Tuning a minibinder against a Clostridium GRAM domain-containing protein

The target is a GRAM domain-containing protein from Clostridium, possibly just one domain of it: MNKIDIDKGEKIILWSQGSLWVRDSWRQGYFFLTSRRIVFNNVAKKTLEIKLNNIIKLGIEKRVWILGIRIRQLCIDFEDEQGNKRAFIALGKPKTWSSAIKDSMTLSIAERGIFNGTDSESADNTY

The starting design is a helical minibinder of 82 residues: SLEERIKEYLSSFPTPEQATNSLIFISGIIIEKWESGDSVLSKKEFREFLKHALKQLEKLQKVTPFTEKQKEFMEKIRRLLQ

Predicted starting complex, target first:
């Protein structure tokens, strides 16, 4: 299985094989959803990172993929240092990923809205 | 035709090993979409894809060794086509 380096307190929620649209081609690799970000690795090299807090819009669109086959793809509008960006992500279960990302974004916002200093530390993996 | 597109796609790879890995990767996504109810392919289109993918994997197996995982994937395709 492909792995990523995660930060202290960060949990891996989902991972899957998938394709990322870059320039004019599909790059094959692995997607990871964590409690903090979405990461795409091509053969153990990180090529995209989207922090959950930077996501502007999340959707599913039918688009042409490899072999001229139309599939439902995850579409993420997000912001980075260079401005607003859009990622097209071909996964086997885009609806599952969309729901998991939305849930993780909601939890992240709620955690940031609590500033009383009583948050418990994370002690375990997500197994 | 889908068969011609698969052949053209595979010809873009410099080695049979790379072509095999790519075809298995694509097929894995298509199978996962079918099994999870996310596929936009009809049953006929899905089976047509699997038949052509299996045919090409069998040809590739003649010219490069397959790992146990790759062999297991081919058996999954065969079961789906039964």
């Amino acid at each position: 299985m492909n792995k990523i380096d995660i930060d202290k307190g960060e949990k891996i929620i989902l991972w899957s094989q998938g394709s990322l649209w870059v320039r004019d081609s599909w790059r094959q690799g692995y997607f990871f959803l964590t409690s903090r970000r979405i990461v795409f690795n091509n053969v153990a090299k990180k090529t995209l990172e989207i922090k959950l807090n930077n996501i502007i819009k999340l959707g599913i669109e039918k688009r042409v993929w490899i072999l001229g086959i139309r599939i439902r793809q995850l579409c993420i509008d997000f912001e980075d240092e260079q401005g607003n960006k859009r990622a097209f992500i071909a996964l086997g279960k885009p609806k599952t990923w969309s729901s998991a990302i939305k849930d993780s974004m909601t939890l992240s916002i709620a955690e940031r809205g609590i500033f009383n200093g009583t948050d418990s530390e994370s002690a375990d993996n997500t197994y | 035709s889908l068969e011609e597109r698969i052949k053209e796609y595979l010809s873009s790879f410099p080695t049979p090993e790379q072509a095999t890995n790519s075809l298995i990767f694509i097929s894995g996504i298509i199978i996962e979409k079918w099994e999870s109810g996310d596929s936009v392919l009809s049953k006929k289109e899905f089976r047509e894809f699997l038949k052509h993918a299996l045919k090409q994997l069998e040809k590739l197996q003649k010219v490069t060794p397959f790992t146990e995982k790759q062999k297991e994937f081919m058996e999954k395709i065969r079961r789906l086509l039964q």

All structures and binding changes here are a computer model's predictions, not laboratory observations.

The binder's second helix lies across the target's strands, with Phe25 against target Gln17, Gly18 and Gln28, and Ile26, Ile29 and Ile30 around target Trp65. Binder Lys33 hydrogen-bonds to the backbone of target Arg72 and Leu91. The first helix covers target Leu67, and a binder loop meets target Arg72. Every substitution is made in the binder, on the current lead.

What do I26L and I30M do in the second helix?

Result: The mutant scores far below the starting design. Both isoleucines rest on target Trp65, and with their replacements the model finds no reliable placement. All these side chains are hydrophobic, so shape may be the issue.

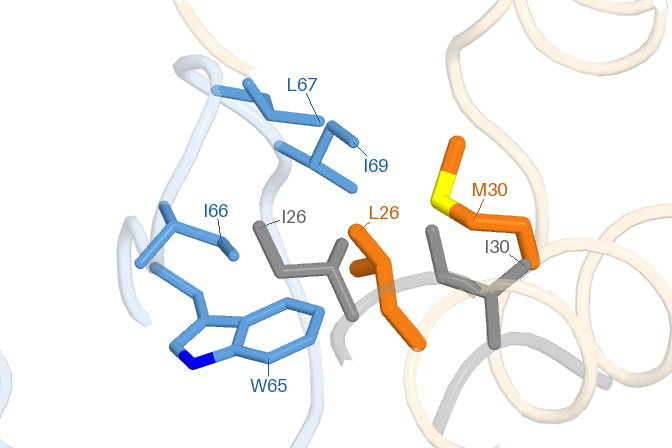
I26L and I30M near target Trp65 and Ile66, with old side chains gray, new ones orange and target residues blue. Throughout, dashed lines are the polar contacts of just the one model drawn; the discussion ignores those that don't recur across predictions.

What about Y9I, K33I, S36P and L41M?

Result: Predicted affinity decreases sharply, and no dependable complex emerges. Isoleucine's side chain cannot make Lys33's hydrogen bonds, proline may distort the second helix, and Tyr9's ring is removed from target Ile66 and Leu67. Any of these could contribute.

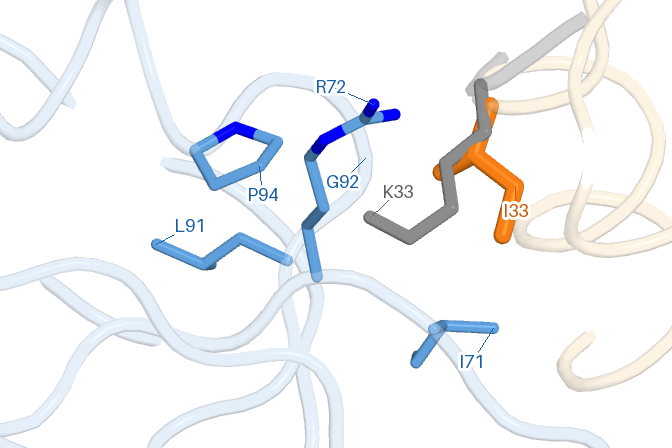
K33I beside target Arg72, Leu91 and Gly92.

How does L41K in the loop fare with F49V in the third helix?

Result: The mutant is far inferior by the score. The original residues only graze target Ile69 and Leu67, yet the binder shifts, and its Tyr9 leaves target Leu67. Leu41 and Phe49 may help support the binder's own fold.

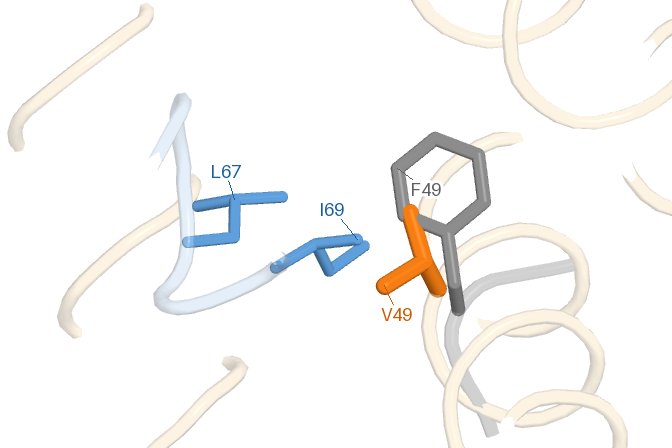
F49V near target Leu67 and Ile69, with the old binder laid onto the new pose.

What follows from R5Q, F25H, I29F and S36Y?

Result: Binding is much less likely, by the model, which cannot place the binder confidently. Histidine makes the ring facing target Gly18 more polar, while phenylalanine adds bulk where Ile29 meets target Gly18 and Trp65. Either might spoil a close fit, but neither is tested alone.

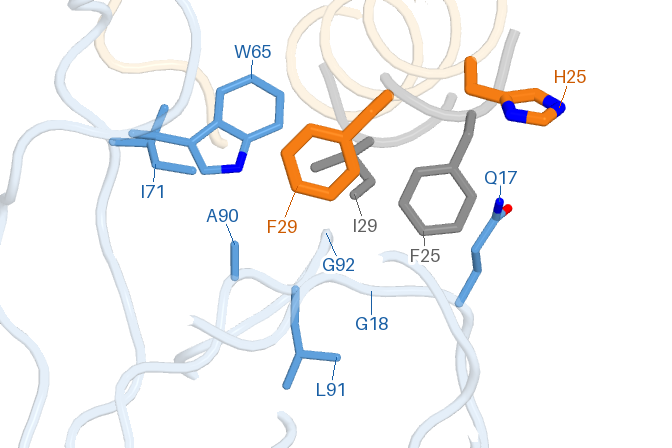
I29F and F25H near target Gln17, Gly18 and Trp65.

What happens with S36R and V40E, at the end of the second helix and in the loop beyond?

Result: The mutant is predicted to bind far more weakly. Arg36 loses serine's contact with target Lys93, perhaps through charge repulsion. Glu40 gives up valine's packing on target Lys62 and Arg72 for a backbone hydrogen bond to target Arg70, and binder Lys33 loses its bond to Arg72.

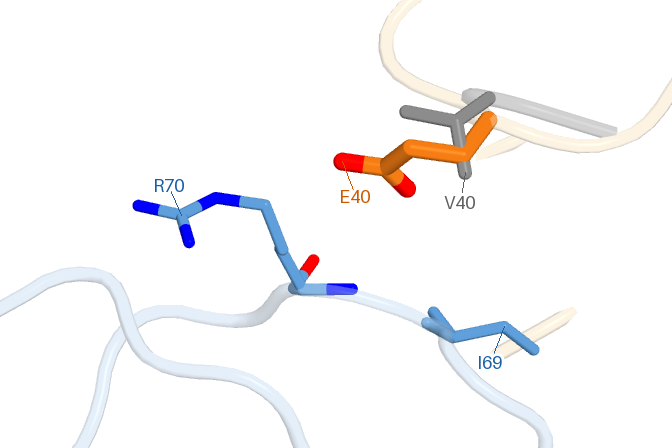
V40E beside target Ile69 and Arg70, with the old binder laid onto the new pose.

How do two amides, I26N and K33Q, perform in the second helix?

Result: Predicted affinity increases, and this mutant becomes the current lead. Asn26 still packs on target Trp65 and Ile66 and adds a hydrogen bond to target Gln28. Gln33 keeps lysine's bonds to target Arg72 and Leu91, gains a backbone-to-backbone bond with Gly92, and touches Pro94. A neutral amide may suit this positively charged neighborhood, though the two substitutions share the credit.

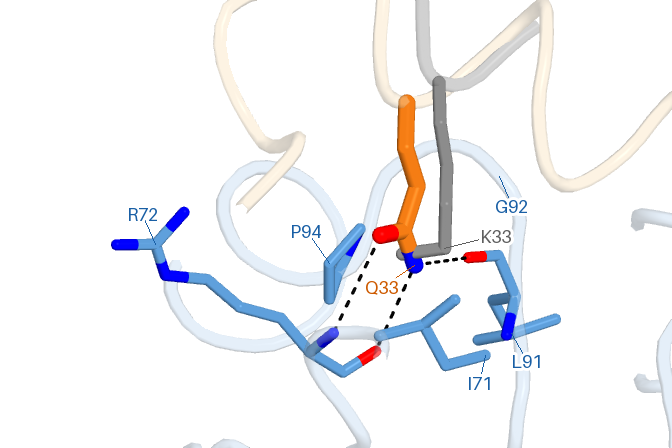
K33Q among target Arg72, Leu91, Gly92 and Pro94.

What comes of Y9N, F25K, N26D and Q33D?

Result: The mutant scores far below the current lead and has no trustworthy docked position. Two aromatic rings are gone and three charges enter the interface. Aspartate also cannot donate hydrogen bonds as Asn26 and Gln33 can, a plausible handicap.

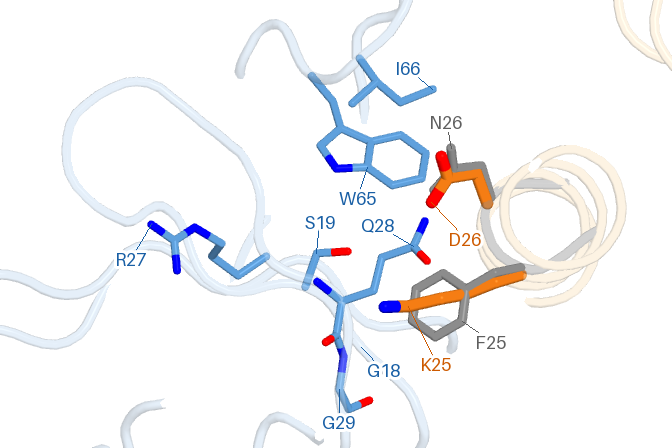
N26D and F25K near target Gly18, Gln28 and Trp65, with the variant laid onto the earlier design's pose.

What is the effect of L2Y and R5Y in the first helix, with S22R and E32R in the second?

Result: The mutant is much less likely to bind, by the model. Tyr5 still touches target Leu67 but lacks arginine's hydrogen bond to its backbone. Arg22 adds a bond to the backbone of target Trp26, while binder Asn26 loses its bond to target Gln28. Arg32 no longer meets target Lys93, which may repel it.

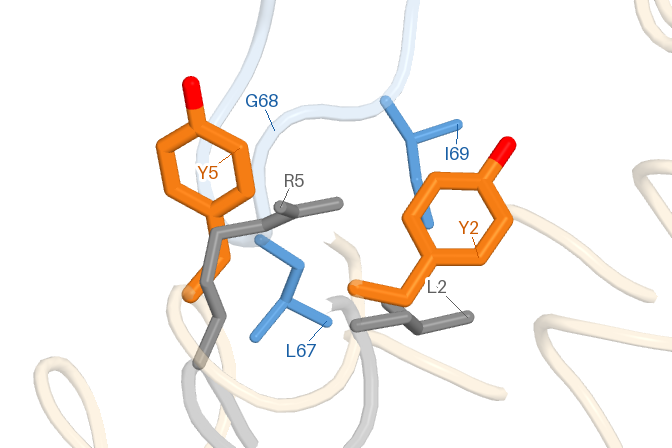
R5Y and L2Y beside target Leu67, Gly68 and Ile69.

Where do S22N, F25Y, Q33A and L41N leave the design?

Result: Predicted affinity decreases steeply. Tyr25 keeps phenylalanine's packing and adds a hydrogen bond to the backbone of target Gly18. However, Ala33 loses glutamine's bonds, Asn22 loses serine's bond to target Gln28, and Asn41 only brushes target Ile69. These losses probably outweigh the gain.

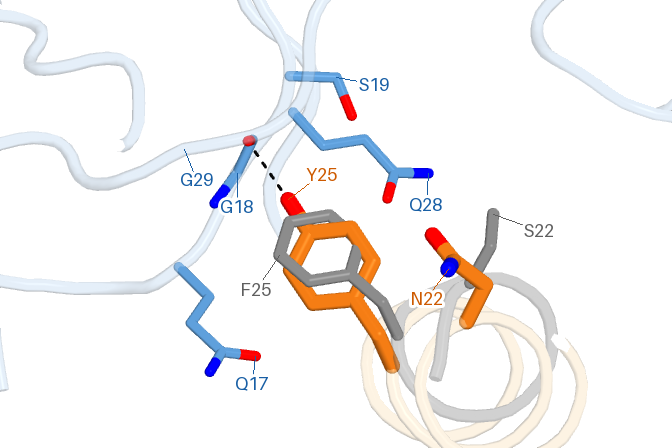
F25Y and S22N near target Gln17, Gly18 and Gln28.

How does the interface take I29L, I30F, Q33Y and L41F?

Result: The mutant is far inferior by the score. Leu29 and Phe30 still pack on target Trp65, and Tyr33 retains the bonds to target Arg72 and Leu91. Elsewhere, binder Leu2, Ile6 and Glu32 lose contacts. The larger rings may crowd the interface, though the contacts give no clear cause.

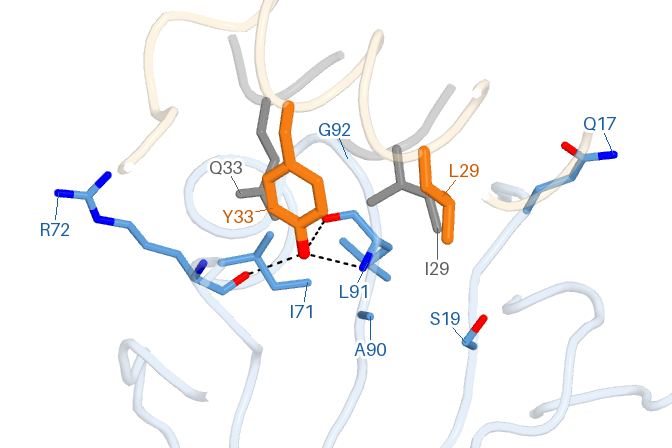
Q33Y and I29L near target Ile71, Arg72 and Leu91.

What changes with I6N in the first helix and I30G in the second?

Result: The mutant scores about level with the current lead, which stays. Gly30 loses isoleucine's contacts with target Trp65 and Ile69. Asn6 still touches target Leu67, and binder Leu2 and Leu23 join it as Arg5 lets go, which may compensate.

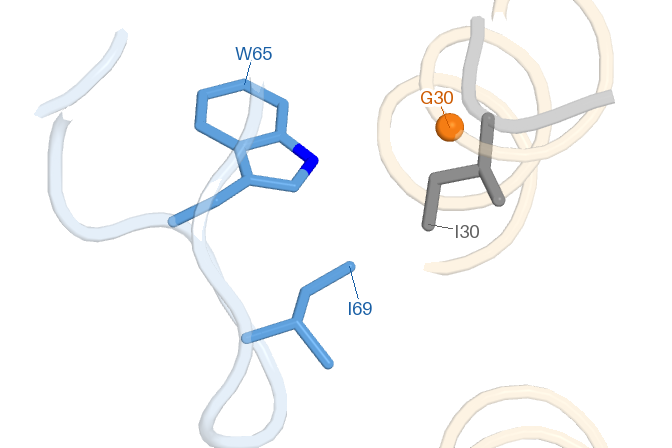
I30G beside target Trp65 and Ile69.

What about two aspartates, E32D in the second helix and S39D in the loop?

Result: Predicted affinity is essentially unchanged, and the pair is not kept. The shorter Asp32 touches target Gly92 but no longer Lys93, and Asp39 loses the backbone bond that Ser39 makes to target Arg72. Both lost contacts appear dispensable.

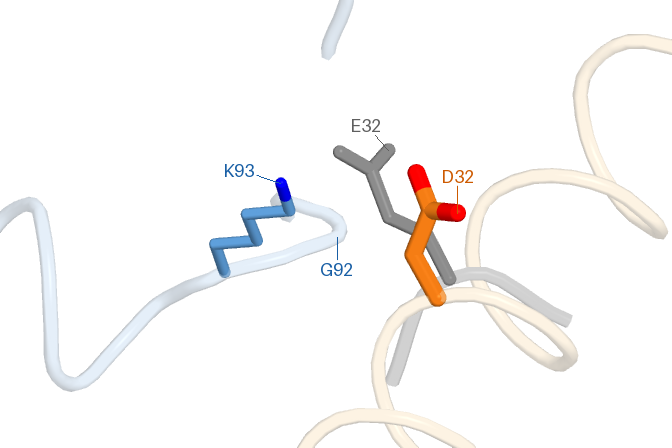
E32D beside target Gly92 and Lys93.

How does R5E in the first helix combine with I29P in the second?

Result: The mutant is predicted to bind more weakly. Glu5 hydrogen-bonds to the backbone of target Gly68 in place of Leu67. Pro29 trades isoleucine's packing on target Trp65 for Leu91, and may also strain the helix.

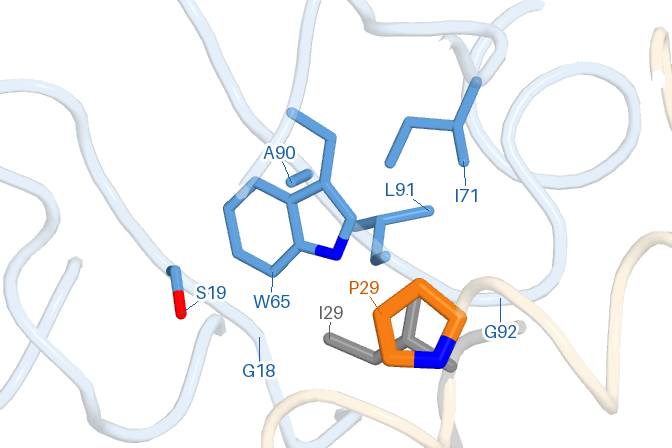
I29P near target Trp65 and Leu91.

What do K7E, N21K, G28R and D38P bring?

Result: The mutant is superior by the score and takes over as the current lead. Positions 7 and 21 make no lasting target contact before or after. In the second helix, Arg28 reaches target Tyr127, which glycine does not. Pro38 keeps the backbone bond to target Arg72 but gives up aspartate's salt bridge to Lys95. The new contact, a steadier helix or a stiffer loop could each explain the gain.

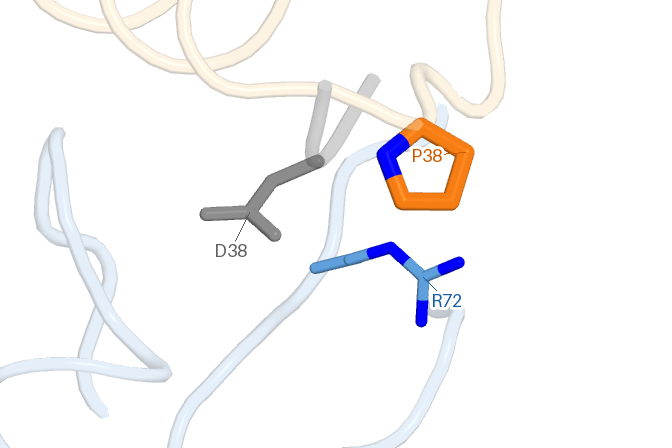
D38P beside target Arg72, with the old binder laid onto the new pose.

What is the outcome of S22K, F25H, E32S and L41I?

Result: The mutant scores far below the current lead. The binder sits differently, with Ile41 on target Trp65 instead of Ile69. Positions 22, 25 and 32 all lose steady contact, suggesting that Ser22 and Phe25 help locate the second helix beside target Gln28.

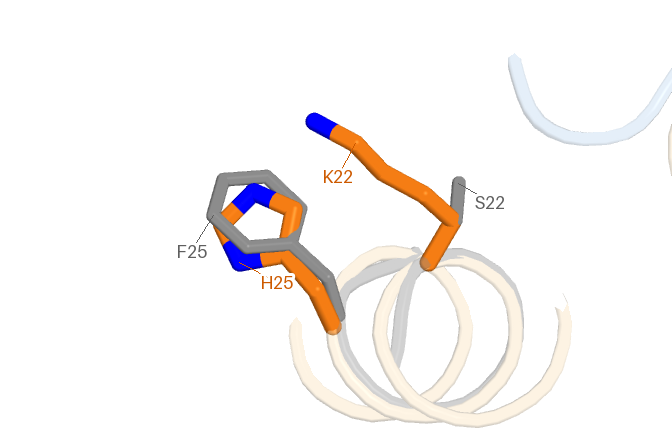
F25H and S22K, with the old binder laid onto the new pose and no target residue near enough to draw.

What happens when N26I restores the original isoleucine, alongside P38E in the loop?

Result: The mutant is about as likely to bind, by the model, and the current lead stands. Ile26 exchanges the hydrogen bond to target Gln28 for packing on Leu67. Glu38 keeps the backbone bond to target Arg72 and adds contacts with Pro94 and Lys95. Neither Asn26 nor Pro38 seems essential, although opposing effects could cancel.

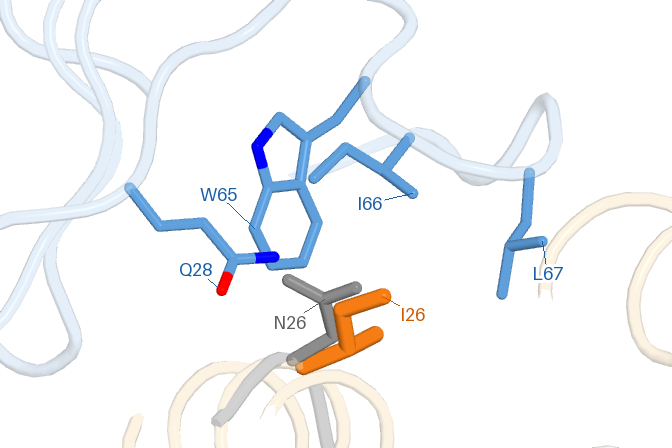
N26I among target Gln28, Trp65, Ile66 and Leu67.

The best design carries I26N and K33Q together with K7E, N21K, G28R and D38P. It scores far above the start, with a confidently predicted interface: SLEERIEEYLSSFPTPEQATKSLIFNSRIIIEQWESGPSVLSKKEFREFLKHALKQLEKLQKVTPFTEKQKEFMEKIRRLLQ

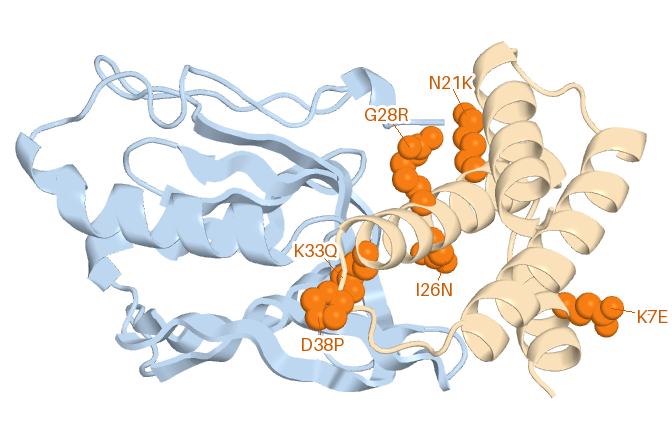
The final complex, with the target pale blue, the binder pale orange and side chains that differ from the start as orange spheres.

The predictions favor a binder whose second helix fits closely on the target's strands. That means Phe25 over target Gly18, Ile29 on target Trp65, and a small hydrogen-bonding Ser22 at target Gln28. Position 33 appears to want a long, slender donor, such as glutamine, for the backbone of target Arg72 and Leu91. Around this center, the best design covers target Leu67 with Arg5, Ile6 and Tyr9, meets Ile69 with Leu41 and Phe49, and reaches Tyr127 with Arg28.

The model accepts asparagine or isoleucine at binder position 26, either acidic residue at 32, and several side chains at 38, where the backbone bonds to target Arg72. It disfavors mutants with added bulk at 22, 29 or 30, polar replacements for Phe25, proline in the second helix, arginine facing target Lys93, or any tested replacement for Leu41. Because substitutions always come in groups, these preferences are inferences, and a new hydrogen bond does not by itself guarantee tighter predicted binding.